# Mutational analysis of a nanobody directed at PAE1632

An isoleucine flanked by two glutamates along one β-strand marks the site studied here on UPF0201 protein PAE1632 from Thermoprotei. Neighbouring strands, loops and helices complete the surface offered to the binder, a nanobody. All structures and binding effects below come from computation and await testing at the bench.

Target sequence: MRVEAIVEVRMTEDRGKVLKALENVFTPMRIEERQSDMGTILVATCEGHKCLEKLRSAIWRQGIQDAARSVISRGIVGEDTVVFSVNKQAAYVGVVSFVTEAGESPLGPITFTVKTNDVRQFIDWLAPRTYRGRVYYEAPPPD

Starting nanobody: EVQLVESGGGVVQPGGSLRLSCVASRIDFRIIPLAWYRQTPGNQRDWLATITVTGDTYYADSVKGRFTVSRDNAKNTVYLQMNSLRPEDTALYYCRDQHYKYWGQGTLVTVSS

The two are predicted to dock like this:
């Protein structure tokens, strides 16, 4: 499993706060910086399911597994790849809030691209279905 | 604010080729993942191809081996090269910004003899 996360640092933003937002939902192994007209883009990469353990923990703590499953499933872009985004300001305070439409995150979201052997197992592990607000099946970590 | 404009659609015979272009304003294509979709009347938009920030490419099974996504950073443009076109490829083709979630207007491709 490989994960790419991208997030902007706008000229008006504090890089340390944006990095904290990213690190609240992701565990980067490597961060590359690219310059743009509006600031800097952080391109963070990591291998393995542990990259997203913080995201998983936040989804489960918030009790939003069913909503996350619905959003992430709509982000499937192939047999082995899924793309989804979360609000950067919410991530700064440790809260997962998905971004699905233009204009929802004016300063840019955090966008994840996940390449994995089994997209359905990945989704089952990250955001299992609930029944009466409880998780009854915990999928094994994806690869 | 962000605008995506597709072009290069038209009428082509079966087995022909077309190259679609998508030009962005107010956003740097080097720093966002981009995708191509298509839509036939009465149906949802179907994902076709994605190019990531790192340059990795992914394709739907229906177009794998026939379509190629690429980009030209100097022109802030993404391309979809479509070869061996079939009548079932007739659709409105959209590019989409996978980060900010903007859609283009679409460009029509008709494959007809």
């Amino acid at each position: 499993m490989r994960v790419e996360a991208i997030v902007e640092v706008r000229m008006t933003e504090d890089r340390g706060k944006v990095l904290k937002a990213l690190e609240n939902v992701f565990t980067p192994m490597r961060i590359e910086e690219r310059q743009s007209d509006m600031g800097t883009i952080l391109v963070a990469t990591c291998e393995g399911h542990k990259c997203l353990e913080k995201l998983r923990s936040a989804i489960w703590r918030q009790g939003i597994q069913d909503a996350a499953r619905s959003v992430i499933s709509r982000g499937i872009v192939g047999e082995d790849t899924v793309v989804f985004s979360v609000n950067k300001q919410a991530a700064y305070v440790g809260v997962v809030s998905f971004v699905t439409e233009a204009g929802e995150s004016p300063l840019g979201p955090i966008t994840f691209t996940v390449k994995t052997n089994d997209v359905r197992q990945f989704i089952d592990w990250l955001a299992p279905r609930t029944y009466r607000g409880r998780v009854y099946y915990e999928a094994p970590p994806p690869d | 604010e962000v605008q995506l404009v597709e072009s290069g659609g038209g009428v082509v015979q079966p087995g022909g080729s077309l190259r679609l272009s998508c030009v962005a304003s107010r956003i740097d294509f080097r720093i966002i993942p981009l995708a191509w979709y298509r839509q036939t009347p009465g149906n949802q938009r179907d994902w076709l191809a994605t190019i990531t920030v790192t340059g990795d490419t992914y394709y739907a099974d229906s177009v794998k081996g026939r379509f190629t996504v690429s980009r030209d950073n100097a022109k802030n443009t993404v391309y979809l090269q479509m070869n061996s076109l079939r009548p079932e490829d007739t659709a409105l083709y959209y590019c989409r910004d996978q980060h900010y979630k903007y859609w283009g207007q679409g460009t029509l491709v008709t494959v007809s003899s």

Numbering runs sequentially along each chain, without an antibody scheme, and all mutations are in the nanobody. Initially, CDR1 lies against target R34, I41 and I6, CDR2 reaches from target E4 to K115, and CDR3 contacts target E8 and the region from T100 to T111.

## Round 1: V53S+H99I+Y100S

V53S+H99I+Y100S brings a large predicted loss in complex formation. In the starting design, V53 rests on target E4, I6 and V43, while H99 and Y100 hydrogen-bond to target T111 and E8, respectively. The variant cannot be placed reliably, perhaps because several supports disappear together.

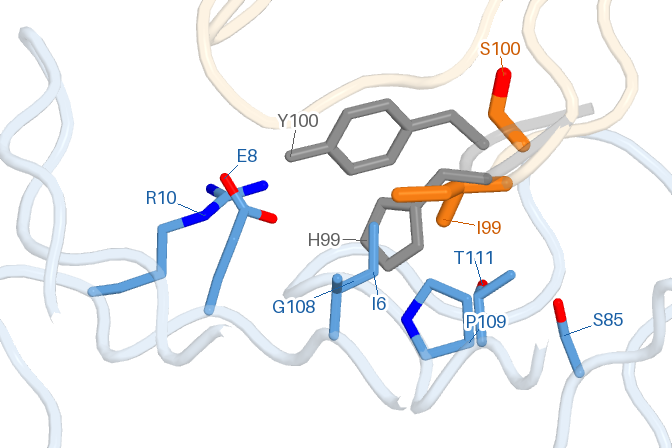
H99I and Y100S overlaid on the earlier pose near target E8, P109 and T111, with old side chains gray, new ones orange and target residues blue. Only one of the repeated predictions is pictured each time, with dashes for its possible hydrogen bonds; the text counts only contacts that most of the models share.

## Round 2: R30T+I32E+R96L

The modelled grip of R30T+I32E+R96L loosens sharply. Position 30 loses its backbone hydrogen bond to target R34, and position 96 its faint contact with target T100. E32, like the isoleucine before it, only grazes target I6, a nonpolar neighbour that presumably offers its charge nothing.

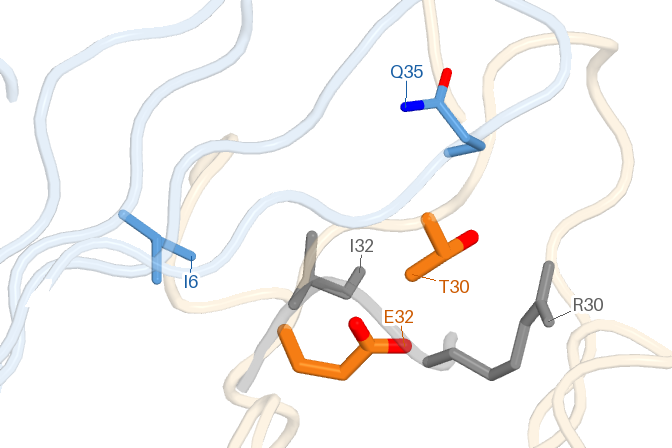
I32E and R30T beside target I6 and Q35.

## Round 3: Y100L+Y102F

Y100L+Y102F is predicted to be strongly unfavorable for binding. Y100 loses the hydroxyl-bearing ring that meets target E8 and G108, whereas position 102, originally against target A102, loses only its hydroxyl. The new pose is too uncertain to interpret.

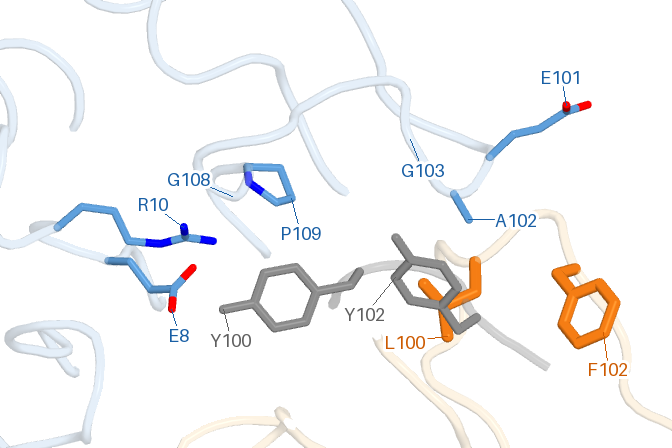
Y100L and Y102F overlaid on the earlier pose near target E8, A102 and G108.

## Round 4: D28N+I32L+T54A

For D28N+I32L+T54A, the computed consequence is a gain in binding, and it becomes the current lead. D28 only skims target Q35 and S36, but in the shifted pose N28 hydrogen-bonds to target E8, which an aspartate would probably repel. A54 forms a backbone hydrogen bond to target E4, which T54 scarcely reaches. L32 makes no lasting contact, while I31 moves from target R34 onto I6 and E8.

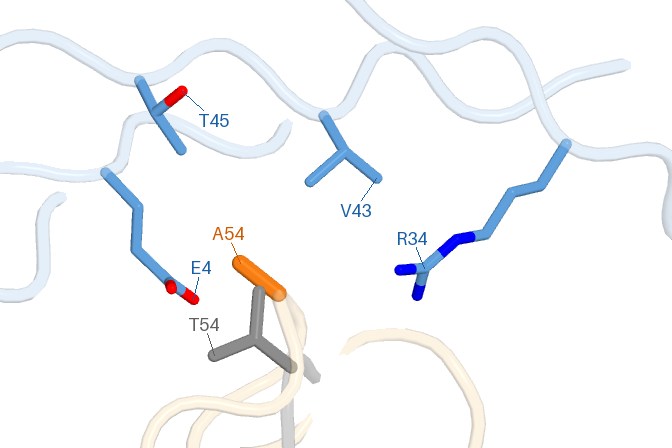
T54A with target E4, R34, V43 and T45.

## Round 5: Q98L+Y100W

With Q98L+Y100W the predicted grip tightens, and both mutations join the current lead. Q98 lies on target V77, whereas L98 spans V77 and V83, a natural nonpolar match. Y100, resting on target E101 and A102 since the shift, gives way to an indole that also covers target V99, T100 and P109. Either added surface could contribute.

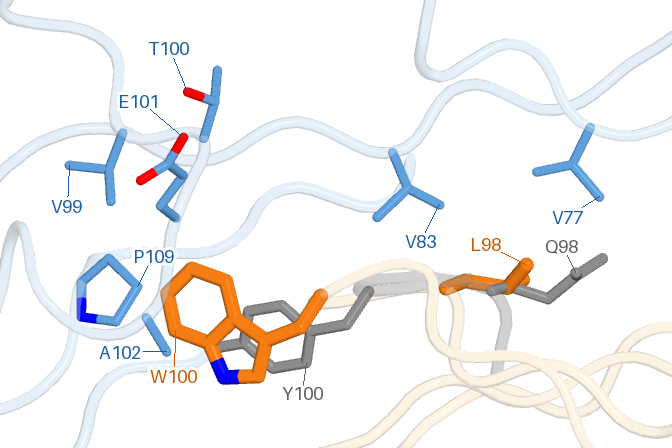
Y100W and Q98L among target V77, V83, V99, A102 and P109.

## Round 6: Y58Q+W100F

Y58Q+W100F is expected to be highly unfavorable for binding. Position 58 trades ring contact with target K115 for a hydrogen bond to target D80. F100 leaves the tryptophan's broad seat for target E8 and G108, suggesting that the smaller ring fills it poorly.

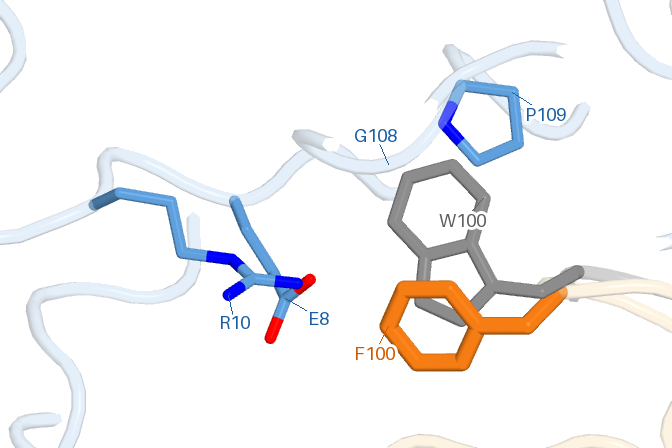
W100F near target E8, G108 and P109, with the old binder overlaid on the new pose.

## Round 7: V53H+A54M

V53H+A54M causes a large computed loss in binding. H53 hydrogen-bonds to target E4 but gives up the valine's contacts with target I6, V43 and R34. M54 loses the backbone bond to target E4, and the pose moves. This turn seems to have little room for bulk.

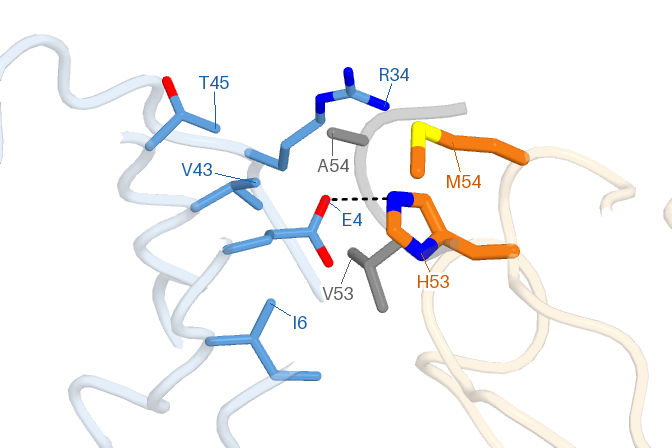
V53H and A54M beside target E4, I6, R34 and V43.

## Round 8: A54S+Y58R

The predicted hold of A54S+Y58R loosens. S54 loses the backbone bond to target E4. R58 forms a salt bridge with target D80, but its positive charge sits near target K115, where the tyrosine previously rests, and repulsion may offset the benefit. The pose also shifts, parting N28 from target E8.

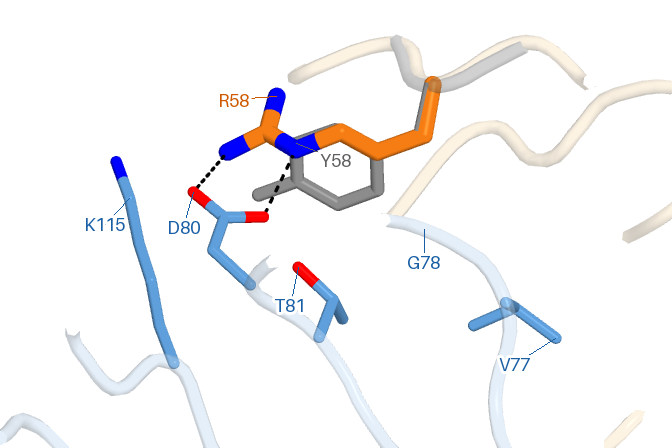
Y58R near target D80 and K115, with the old binder overlaid on the new pose.

## Round 9: I31F+P33L

I31F+P33L is markedly unfavorable for modelled binding. F31 keeps target I41 but exchanges I6 and E8 for R34. L33 settles on target V83, which the proline only brushes. The larger side chains may displace CDR1, since the pose shifts and N28 loses its bond to target E8.

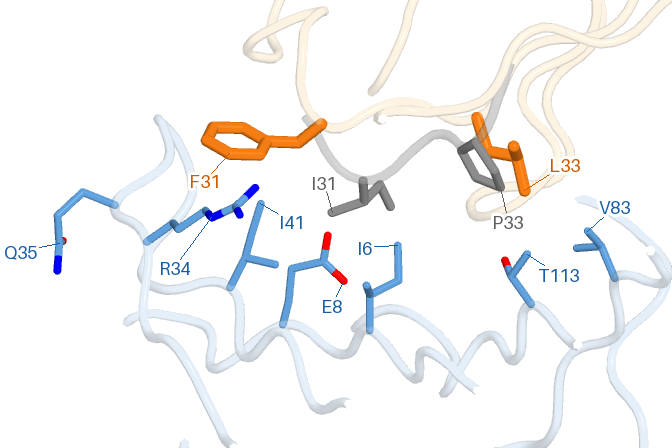
I31F and P33L with target I6, E8, R34, I41 and V83.

## Round 10: R30L+H99K

R30L+H99K yields a predicted gain in complex formation and becomes the current lead. L30 rests on target I41 as the arginine does, plausibly a better match for that nonpolar residue. K99 keeps the histidine's contacts with target P109 and T111 but drops the hydrogen bond to T111. The contacts alone do not explain the gain.

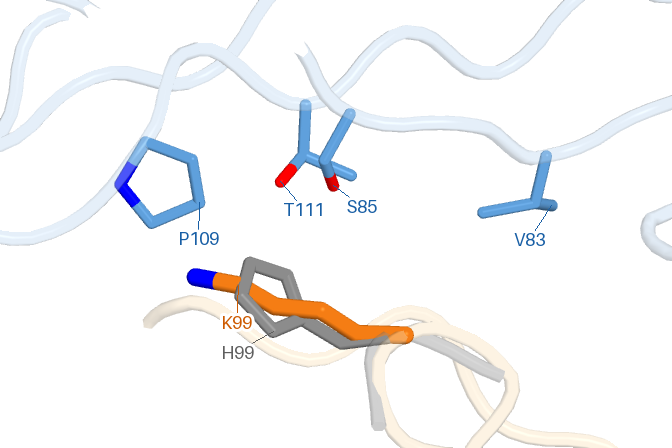
H99K among target V83, S85, P109 and T111.

## Round 11: P33V+K99G

The computed grip of P33V+K99G slackens greatly. V33 makes fuller contact with target V83 than proline does, and G99 gains a backbone bond to target S85. Glycine, however, leaves target P109 and T111 uncovered, which may matter more. As the pose shifts, framework W47 leaves target V77 and G78.

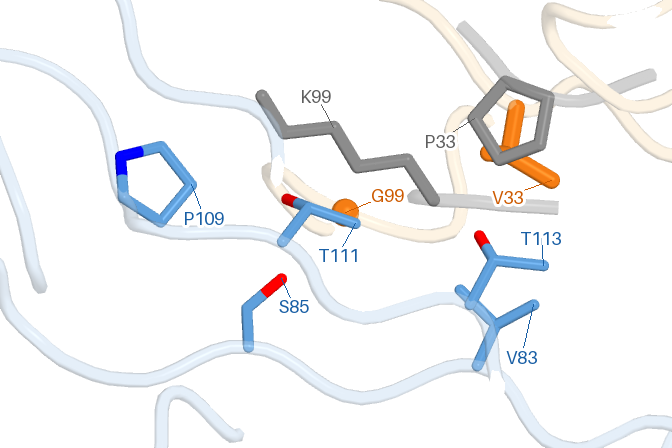
K99G and P33V near target V83, S85, P109 and T111.

## Round 12: Y58R+L98T

Y58R+L98T is predicted to be unfavorable for binding. R58 keeps the tyrosine's contact with target K115 and pairs with target D80, again at the price of neighbouring like charges. The shorter, more polar T98 retains target V77 but loses V83, probably weakening the nonpolar patch.

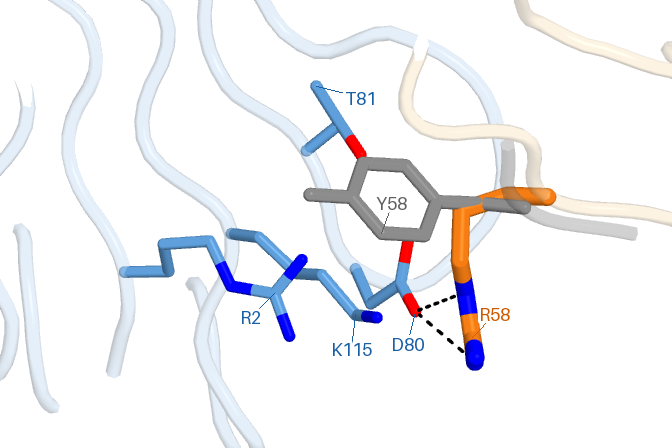
Y58R with target D80, T81 and K115.

## Round 13: T52R+D56I

The expected consequence of T52R+D56I is a large loss in binding. R52 replaces a hydrogen bond to target E4 with a salt bridge and reaches target T113. I56 abandons the aspartate's salt bridge with target R2 and finds no stable partner. Exchanging one ion pair for another does not itself explain so steep a fall.

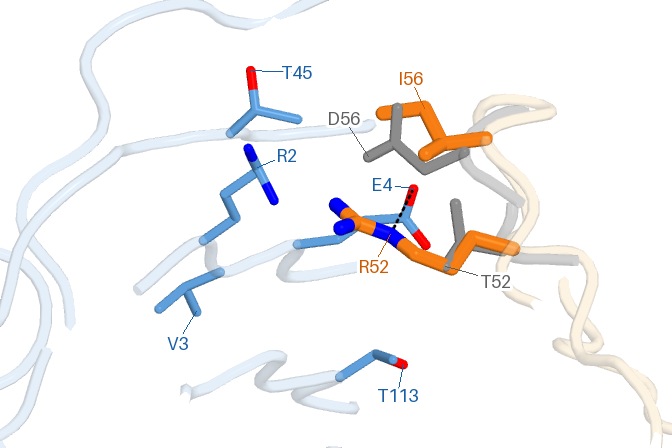
T52R and D56I beside target R2, E4 and T113.

## Round 14: V53L+W100F

The modelled hold of V53L+W100F weakens severely. L53 preserves the backbone bonds to target E4 and R34 and the contact with I6, but loses V43. F100 retains only target A102 from the tryptophan's footprint. Although both mutations are chemically conservative, the fit appears to depend on shape.

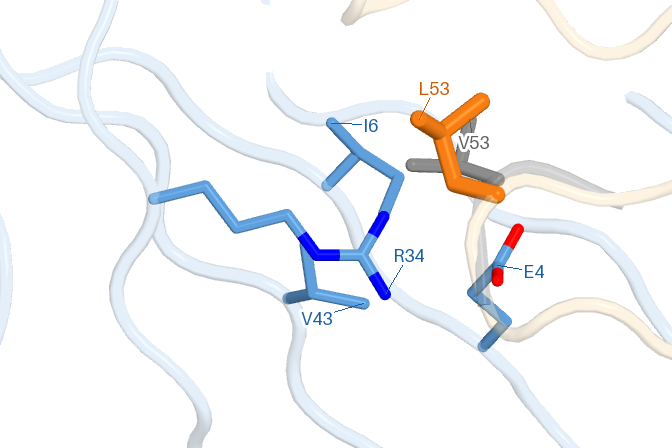
V53L among target E4, I6, R34 and V43.

## Round 15: I31W+L98A

I31W+L98A is computed to be very unfavorable for binding. Much like phenylalanine, W31 leaves target I6 and E8 for R34 and S36 while keeping I41, and N28 again loses its bond to target E8. A98 seems too short to cover target V77 and V83 as leucine does.

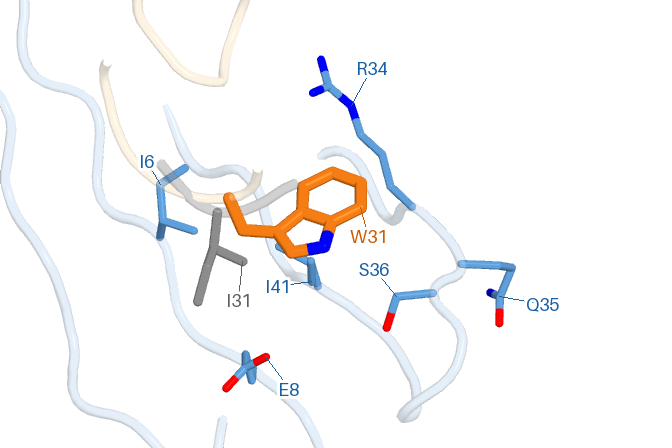
I31W with target I6, E8, R34, S36 and I41.

## Round 16: Y58K+L98V

Y58K+L98V produces a large predicted loss in complex formation. K58 leaves target K115 for a salt bridge with target D80, and V98 keeps target V77 but loses V83. As with threonine, a shorter side chain at position 98 apparently cannot span both valines.

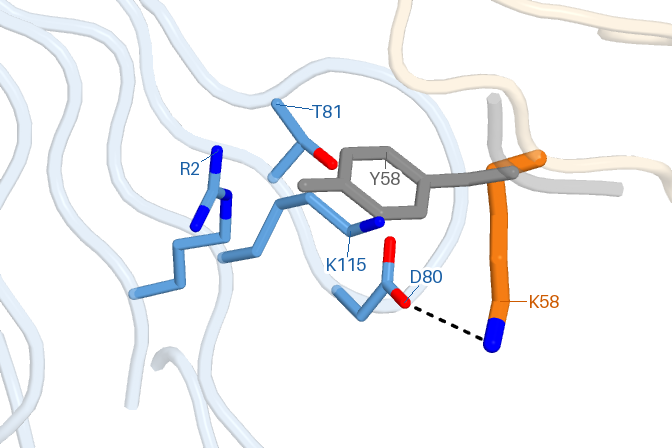
Y58K near target D80, T81 and K115.

## Round 17: L30I+I31T+D56S

The predicted grip of L30I+I31T+D56S neither tightens nor loosens appreciably, so the current lead stands. I30 still rests on target I41, and T31 keeps target E8 and I41 while losing I6. S56 gives up the salt bridge with target R2, which therefore seems dispensable here, although closer contact of T52 and A54 with target E4 may compensate.

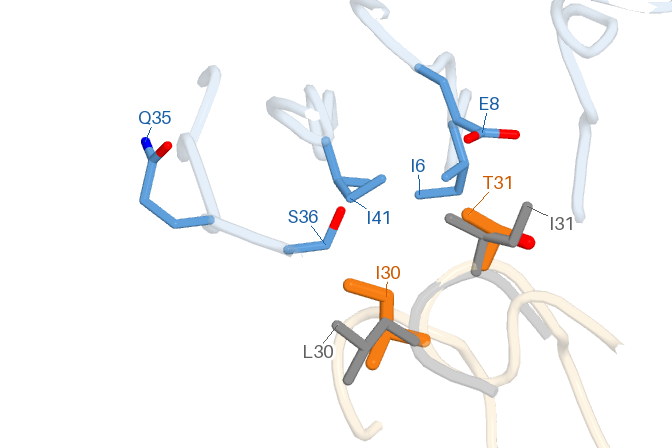
I31T and L30I beside target I6, E8 and I41.

## The resulting design and the preferences of the site

The best design is that of round 10, carrying D28N+R30L+I32L+T54A+Q98L+H99K+Y100W. It is predicted to bind far better than the starting nanobody, with a confidently modelled interface.

Final nanobody: EVQLVESGGGVVQPGGSLRLSCVASRINFLILPLAWYRQTPGNQRDWLATITVAGDTYYADSVKGRFTVSRDNAKNTVYLQMNSLRPEDTALYYCRDLKWKYWGQGTLVTVSS

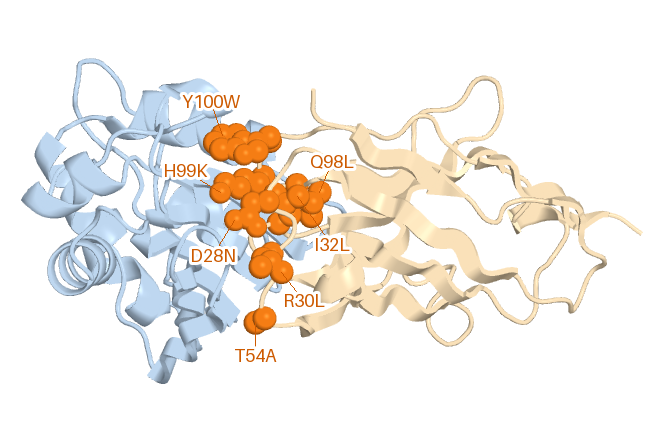
The whole final complex, with the target pale blue, the binder pale orange and side chains that differ from the start as orange spheres.

Because mutations are always made in combination, preferences at single positions remain inferences. In CDR3, the predictions favor leucine at 98 across target V77 and V83, a long side chain such as lysine at 99 over target P109 and T111, and tryptophan at 100 against target V99 to A102 and P109. Framework W47 adds cover over target V77 and G78.

In CDR1, they favor a neutral hydrogen-bonding residue at 28 facing target E8, an aliphatic one at 30 on target I41, and a compact, β-branched one at 31. In CDR2, they favor threonine at 52 and alanine at 54 bonded to target E4, valine at 53 on target I6 and V43, and tyrosine at 58 on target K115.

The predictions argue against aromatic bulk at 31, replacing P33 or V53, shrinking the side chains at 98 to 100, and positive charge at 58. Overall, they favor closely fitted nonpolar contacts and hydrogen bonds to the two strand glutamates over added salt bridges.